# Antibody Fv variants against a cyanobacterial DUF5648 domain-containing protein

Target, a DUF5648 domain-containing protein from unclassified Cyanobacteriota: MSIITPVYEYYAETPIWRYQYSPSPDIGEGWKRSGVAFFAFGSGEPNTVPVYRFFAKDPWRYYYSTNSTPPQGWLQDGPAFYAYKAQPASGSIPLYQYSAQNPWRYQYSLKDDLVSSGKAPGWTFEDAAFYIFDATPAV

Starting Fv (heavy chain HC and light chain LC, each numbered sequentially): VH: QVQLVQSGAEVKKPGSSVKVSCEASGVTFNRDEISWVRQAPGQGLEWMGGIFVKQRFPNYAQKFQGRVTITADGLTSTVYMELSRLRSEDTAVYFCARGPDPSSAGGGRLDIWGQGTMVTVSA VL: DIQMTQSPSSLSASVGDRVTITCRASQSIYKVLNWYQQKPGKAPSLLIFSADSLASGVPSRFSGSGSGTDFTLTISSLQPEDFATYYCQQGFSLSYTFGQGTKVEIK

The predicted pose of the binder on its target:
């Protein structure tokens, strides 16, 4: 049985502007929920892998990857949700990674054209991160 | 309610090592950041290092790199700081202090402090 | 390591005075700047976090401001119990640092 769940975007402005993504409807004090960013698996399913949350300082920032090995300077905070590492046959779509400076931070979007269309000044497009859903199936 | 209780005062000879314990209470210990801060008589606060308990990842101030080791025991909710090759300049009160979960709260502040442990290094 | 420079090193003031202590970071730390109060013989206690947020139970006469490299702690009306040493601390990098401290003496 596949359990697809909303994954919310959270942001915090102080002490440093930063983003998190979590299926939890509340991730604690100081975080504001922007809304549902995408839909993913809440637990491991056939052909899915964990998407790990990583955090770092200098500045405080968060990063999501199917690679369990932290990049240099990052610490792994365990699985956040489950997704496809490569696009399977049906239903899933890419989630695109974007980064910015001042402060160094990451954001994820279903759209691949935010930089090329001029709608995300100061951001860098970093291609697809993993494969997820833009909605749950109808009841 | 979180409390940090440290081990008792120590008198040490130059060249030896000291290991100070910091026992925490609370359901979130394994997610906390625990720091060690020392204060020599009449002097200011000096951060020595800390540990992200969940990741078991210690960080050390450059000045203490190679002399300080910080470890955590989740079963006893205790963090240890060991300082080696002691000198008279290491005579100080050593505090442990807690920061909130760095992965959610952003970390970096020290909101709960232990009572301090006096370490005296003399011949 | 990020250097934190406090000013002044000490000051004397009367009850009721407005007291200002400054802290400068050697590089931008955004708002990741905390202030602590320490009374003689006691552990430090958190006053202000994230540059301008009051810690629980701290009187409203304490306030903080600043962003980037320059930060200020203000006591709007000094009280006798405010005799203490005050420290700033950056939590931005993996290696935290404190300012050298400011001793506040009541005249």
């Amino acid at each position: 049985m596949s359990i697809i769940t909303p994954v919310y975007e959270y942001y915090a402005e102080t002490p440093i502007w930063r983003y998190q993504y979590s299926p939890s409807p509340d991730i604690g004090e100081g975080w504001k929920r922007s809304g549902v960013a995408f839909f993913a698996f809440g637990s491991g399913e056939p052909n899915t892998v964990p998407v790990y949350r990583f955090f770092a300082k200098d500045p405080w920032r968060y990063y999501y990857s199917t690679n369990s090995t932290p990049p240099q300077g990052w610490l792994q905070d365990g699985p956040a949700f489950y997704a496809y590492k490569a696009q399977p046959a049906s239903g899933s779509i890419p989630l695109y990674q974007y980064s910015a400076q001042n402060p160094w931070r990451y954001q994820y979007s279903l759209k691949d054209d935010l930089v090329s269309s001029g709608k995300a000044p100061g951001w860098t497009f970093e291609d697809a991160a993993f494969y997820i859903f833009d909605a749950t199936p109808a009841v | 309610q979180v409390q940090l209780v440290q081990s008792g005062a120590e008198v040490k000879k130059p060249g030896s090592s000291v290991k100070v314990s910091c026992e925490a209470s609370g359901v979130t210990f394994n997610r906390d950041e625990i720091s060690w801060v020392r204060q020599a008589p009449g002097q200011g606060l000096e951060w020595m290092g800390g540990i992200f308990v969940k990741q078991r990842f210690p960080n050390y101030a450059q000045k203490f790199q190679g002399r300080v080791t910080i470890t955590a025991d989740g079963l006893t909710s205790t963090v240890y700081m060991e300082l080696s090759r002691l000198r008279s300049e290491d005579t100080a009160v050593y505090f442990c202090a807690r920061g909130p979960d760095p992965s959610s709260a952003g970390g970096g502040r020290l909101d709960i402090w232990g009572q301090g442990t006096m370490v005296t290094v003399s011949a | 390591d990020i250097q934190m420079t406090q000013s002044p090193s000490s000051l004397s003031a009367s009850v009721g005075d407005r007291v200002t202590i400054t802290c400068r970071a050697s590089q931008s730390i955004y708002k990741v700047l905390n202030w602590y109060q320490q009374k003689p013989g006691k552990a430090p206690s958190l006053l202000i976090f994230s540059a301008d947020s009051l810690a629980s139970g701290v009187p409203s006469r304490f306030s903080g401001s600043g962003s980037g490299t320059d930060f200020t702690l203000t006591i709007s009306s000094l009280q006798p119990e405010d005799f203490a040493t005050y420290y700033c601390q950056q939590g931005f990098s993996l290696s935290y640092t404190f300012g050298q401290g400011t001793k506040v003496e009541i005249k």

All complex structures were predicted, and every effect on binding was inferred from those models rather than measured.

## The third CDR loops and their neighbours

The first variant, HC G107P + LC G91S + LC F92Y, was expected to be a stronger binder than the starting Fv. In CDR-H3, HC P107 packed against target W60, which the glycine had only grazed. In CDR-L3, the backbone hydrogen bond from LC position 91 moved from target K57 to W60, while LC Y92 kept the phenylalanine's contacts with I16, D58 and P59. Nearby, HC E33 gained a salt bridge to K57, and HC F52 gained packing on K57 and W60. Closer enclosure of these two target residues may explain the gain, though no mutation was tested alone. This variant became the current lead.

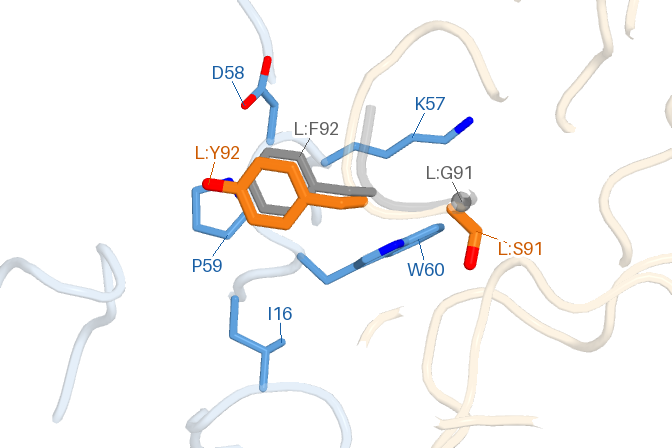
LC F92Y and LC G91S beside target I16 and K57–W60, with old side chains in gray, new ones in orange and target residues in blue. Throughout, dashed lines are the polar contacts of just the one model drawn; only those that persist from model to model count as bonds in the text.

Adding HC F57H + HC S103L + LC V32A had a positive predicted effect. HC L103 retained the serine's backbone hydrogen bonds to target Q20 and W31 and added packing on R53 and Y62, whose aliphatic stem and aromatic ring suit a nonpolar partner. In CDR-H2, HC H57 rested on target L75 as the phenylalanine had. In CDR-L1, LC A32 kept I16 but lost P15, which HC P107 now reached. HC P102 also gained W60, and HC D101 no longer lay near the like-charged target D77. The leucine was a plausible contributor, and all three mutations were carried forward.

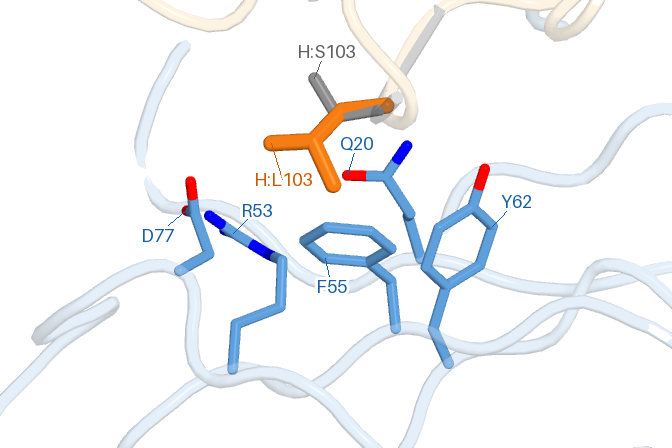
HC S103L with target Q20, R53, F55, Y62 and D77.

HC S104D + HC G108D + LC L94P was expected to bind much more weakly than the current lead. HC D108, replacing a glycine with little contact, formed a salt bridge to target K57 and a hydrogen bond to W60. However, HC D104 lost the serine's backbone hydrogen bond to R18, LC P94 lost the leucine's hydrogen bond and packing with K57, and LC S91 no longer bonded to W60. The new charge pair apparently could not offset these losses, and the variant was dropped.

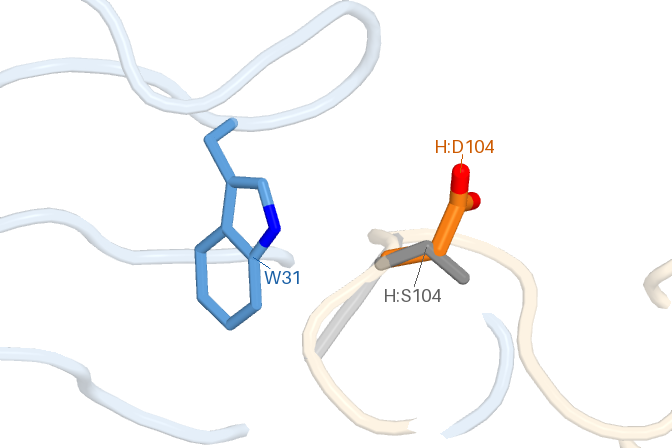
HC S104D near target W31.

## The strands around target F55 and Y62

For HC L103M + LC Y30F, the predicted effect was neutral. The flexible methionine kept the backbone bonds and extended the leucine's packing on target R53 and Y62 to Q20, F55 and D77. LC F30 lay against target N102 and P103 just as the tyrosine had, suggesting that the hydroxyl mattered little. The broader contact brought no evident advantage, and the current lead stayed.

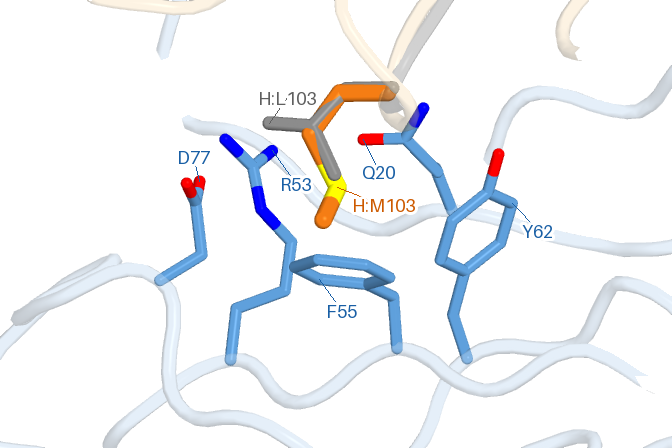
HC L103M among target Q20, R53, F55, Y62 and D77.

A strongly negative effect was predicted for HC Q55Y + HC G108P + LC S91P, and the complex could not be modelled reliably. In the current lead, HC Q55 packed on target F55 and hydrogen-bonded to the Q76 backbone, LC S91 bonded to W60 through its backbone, and HC G108 lay at the edge of W60. Proline restricts the backbone and removes its amide hydrogen, so either loop may have been distorted, but the cause could not be located. None of these mutations was kept.

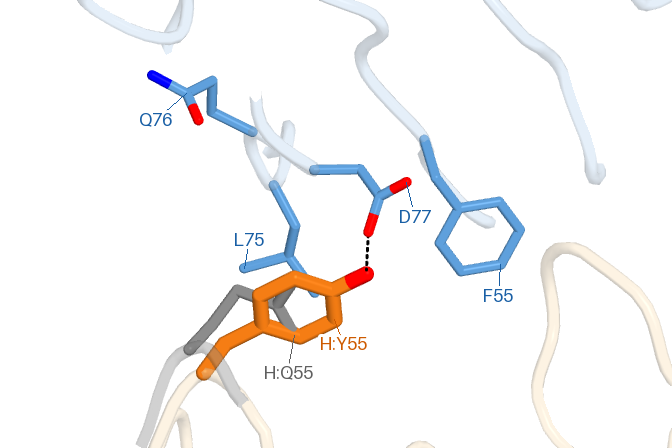
HC Q55Y with target F55, L75, Q76 and D77.

The combination HC L103M + HC P107F + LC L94P was also set aside as a weaker predicted binder. HC M103 again spread onto target F55 and D77, and HC F107 added I16 and R18 to the proline's contacts with P15 and W60. LC P94 still touched K57 but, as before, lacked the backbone hydrogen bond. Since the methionine had been tolerated earlier, this missing bond or the loss of rigidity at HC position 107 was the likelier cause.

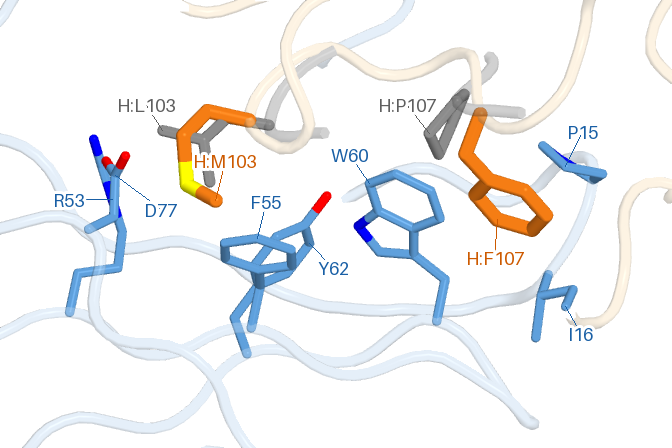
HC L103M and HC P107F with target P15, I16, R53, F55, W60, Y62 and D77.

HC P102I + LC Y30F left predicted binding about the same. HC I102 reproduced the proline's packing on target F55 and W60 and its backbone bond to Y62, and LC F30 again stood in for the tyrosine. HC R31 gained contact with D77, while HC P107 lost P15. Proline thus appeared dispensable at HC position 102, but the current lead was retained.

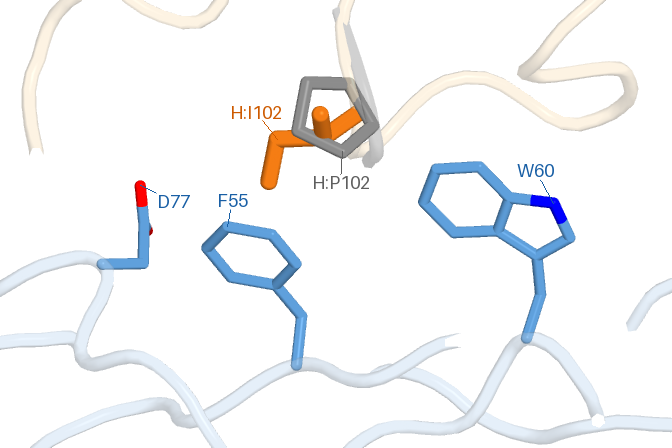
HC P102I with target F55, W60 and D77.

HC F52L + LC S91R was expected to be a far weaker binder and gave no dependable model of the complex. The ring of HC F52, in CDR-H2, had contacted target F55, K57, W60 and L75, a span that leucine may not cover. Arginine at LC position 91 would also bring bulk and positive charge close to W60 and K57. Either could have been responsible, and both were discarded.

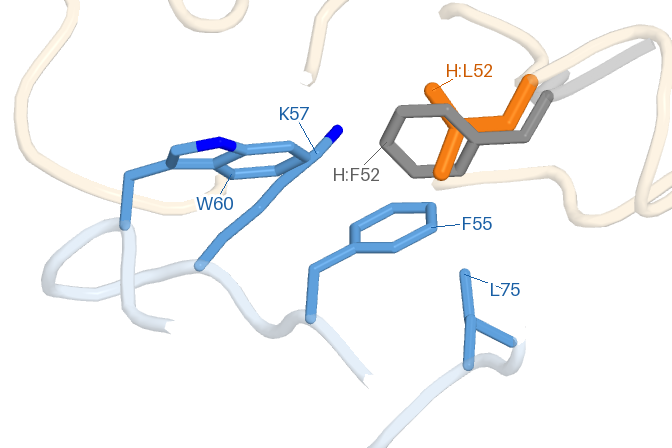
HC F52L with target F55, K57, W60 and L75.

## The target loops at P15 and W60

With HC G106N + LC A32L, the predicted effect was positive. The alanine had packed only on target I16, whereas LC L32 reached P15, I16 and W60, filling a nonpolar site between two target loops. HC N106, like the glycine, remained peripheral, brushing T14 and P15. Elsewhere, HC L103 gained F55, HC P107 lost P15, and HC R31 was no longer close to the like-charged R53. The contacts pointed toward LC L32, although its effect was not isolated. The pair was incorporated into the current lead.

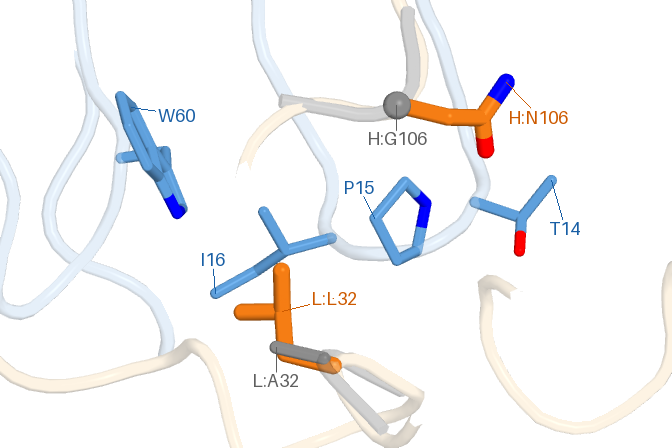
LC A32L and HC G106N with target T14, P15, I16 and W60.

No appreciable change was predicted for HC D32S + LC S91D + LC L94D, which was not adopted. HC position 32, in CDR-H1, made no persistent contact with either side chain. Both new aspartates preserved the backbone hydrogen bonds, LC D91 to target W60 and LC D94 to K57. The latter gave up packing on K57 and sat near the acidic D58, while LC L32 lost W60 and LC Y92 lost its packing on D58. This tolerance suggested that the backbone bonds mattered more than these particular side chains.

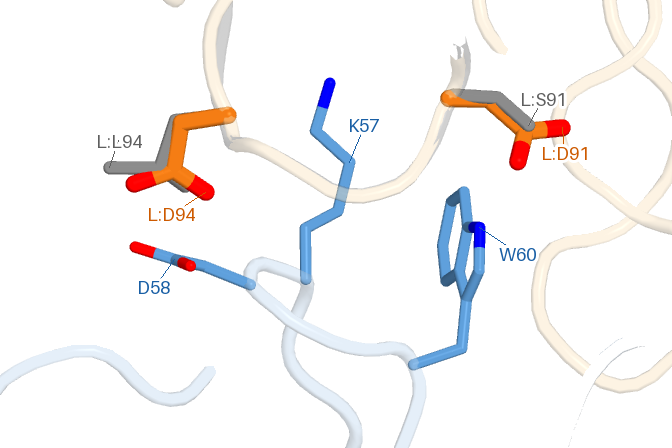
LC L94D and LC S91D beside target K57, D58 and W60.

HC P102L + HC N106A + LC S93Q had a large negative predicted effect and was rejected. The mutated sites offered little explanation: HC L102 kept the proline's contacts, and HC A106 and LC Q93 turned marginal contacts into packing on target P15 and D58, respectively. The losses lay elsewhere. The salt bridge from HC E33 to K57 disappeared, HC F52 left W60, HC L103 left F55, and HC R31 again approached R53. A shift across the core of the interface may therefore have outweighed gains at its edge.

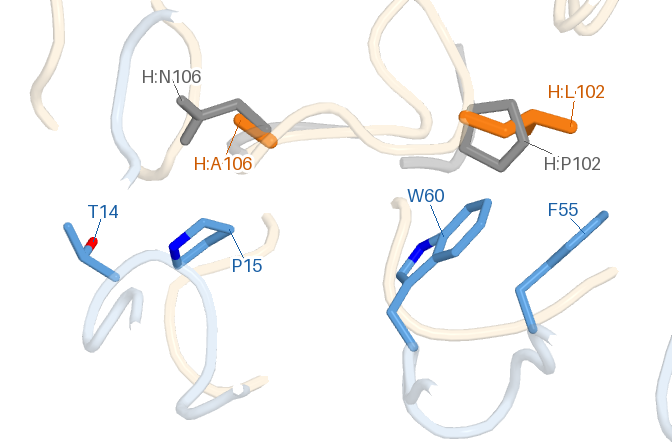
HC P102L and HC N106A with target T14, P15, F55 and W60.

## The CDR-H3 tip and flanking aromatics

HC L103R + HC A105W + LC Y30R was expected to be a much weaker binder. HC W105 extended the alanine's packing on target G30 and W31 to T14, P15 and E29, and LC R30 traded contact with P103 for a hydrogen bond to the N102 backbone. HC R103, however, lost the leucine's packing on F55 and Y62 and placed a positive charge beside R53. HC K54 also lost its salt bridge to D77, and HC P102 lost W60. Repulsion and poorer central packing were plausible causes, and the current lead was unchanged.

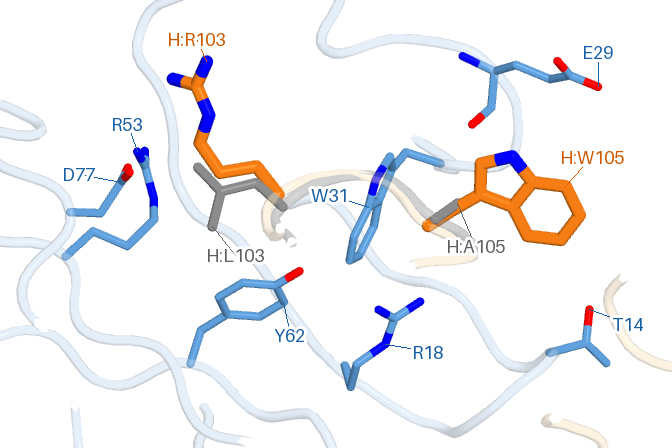
HC A105W and HC L103R with target T14, R18, E29, W31, R53, Y62 and D77.

The predicted effect of HC P102S + HC A105N + HC G108N was negative, so it too was left behind. HC N105 added hydrogen bonds to target R18 and the T14 backbone, and HC N108 packed on and bonded to W60. In exchange, HC S102 no longer covered W60, HC N105 lacked the alanine's packing on W31, and HC L103 lost F55. The new polar contacts, which must compete with water, apparently did not replace the lost packing on aromatic rings.

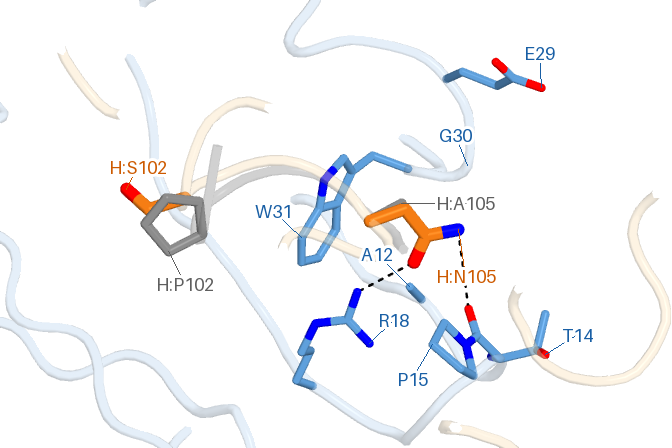
HC A105N and HC P102S near target T14, P15, R18, G30 and W31.

Replacing two aromatics, in HC F52S + LC Y92L, gave a weaker predicted binder that was not retained. HC S52 only skimmed target F55 and L75 and no longer reached K57 or W60. LC L92 kept the backbone bond to D58 and packing on P59, but lost the tyrosine's packing on I16 and D58. Contacts from HC P102 to W60, and from LC L94 and LC Y96 to K57, were also reduced. The rings may have supported neighbouring interactions as well as their own.

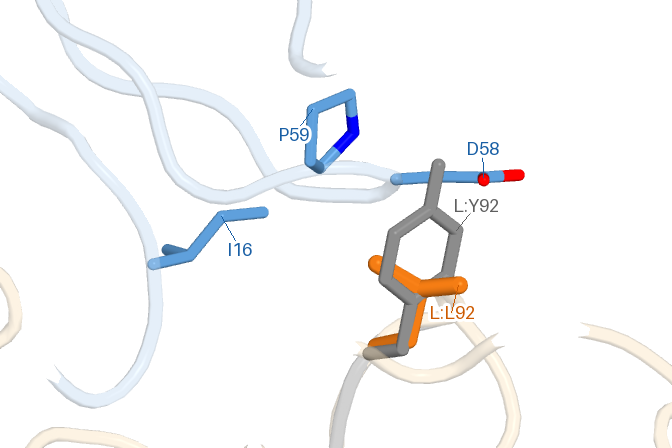
LC Y92L with target I16, D58 and P59.

## What the predictions favored on this target

The best design was the lead established by HC G106N + LC A32L. Relative to the start, it carried HC F57H + S103L + G106N + G107P and LC V32L + G91S + F92Y. Its interface was modelled with confidence, and it was expected to be a much stronger binder than the starting Fv.

Final Fv: VH: QVQLVQSGAEVKKPGSSVKVSCEASGVTFNRDEISWVRQAPGQGLEWMGGIFVKQRHPNYAQKFQGRVTITADGLTSTVYMELSRLRSEDTAVYFCARGPDPLSANPGRLDIWGQGTMVTVSA VL: DIQMTQSPSSLSASVGDRVTITCRASQSIYKLLNWYQQKPGKAPSLLIFSADSLASGVPSRFSGSGSGTDFTLTISSLQPEDFATYYCQQSYSLSYTFGQGTKVEIK

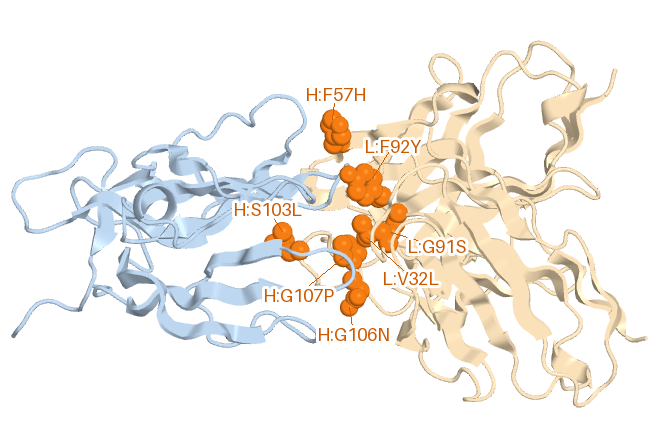
The final complex, with the target in pale blue, the binder in pale orange and side chains that differ from the start as orange spheres.

The predictions favored nonpolar coverage of target F55, W60, Y62 and the P15–I16 loop. This came from aromatic rings at HC 52 and LC 92, proline or isoleucine at HC 102, leucine or methionine at HC 103, proline at HC 107 and leucine at LC 32. At the rim, tyrosine or phenylalanine served equally at LC 30.

Polar anchors framed that packing. HC E33 paired with target K57, HC R31 and HC K54 paired with D77, and HC Q55 bonded to the Q76 backbone. Backbone hydrogen bonds tied HC 102–105 to target R18, Q20, W31 and Y62, and CDR-L3 to K57, D58 and W60.

Although the mutations were tested only in combination, the predictions argued against positive charge beside target R53, proline at LC 91 or LC 94, arginine at LC 91, loss of the ring at HC 52 and replacement of HC G108. Additional contacts were not favored when they came at the cost of the central packing or its polar anchors.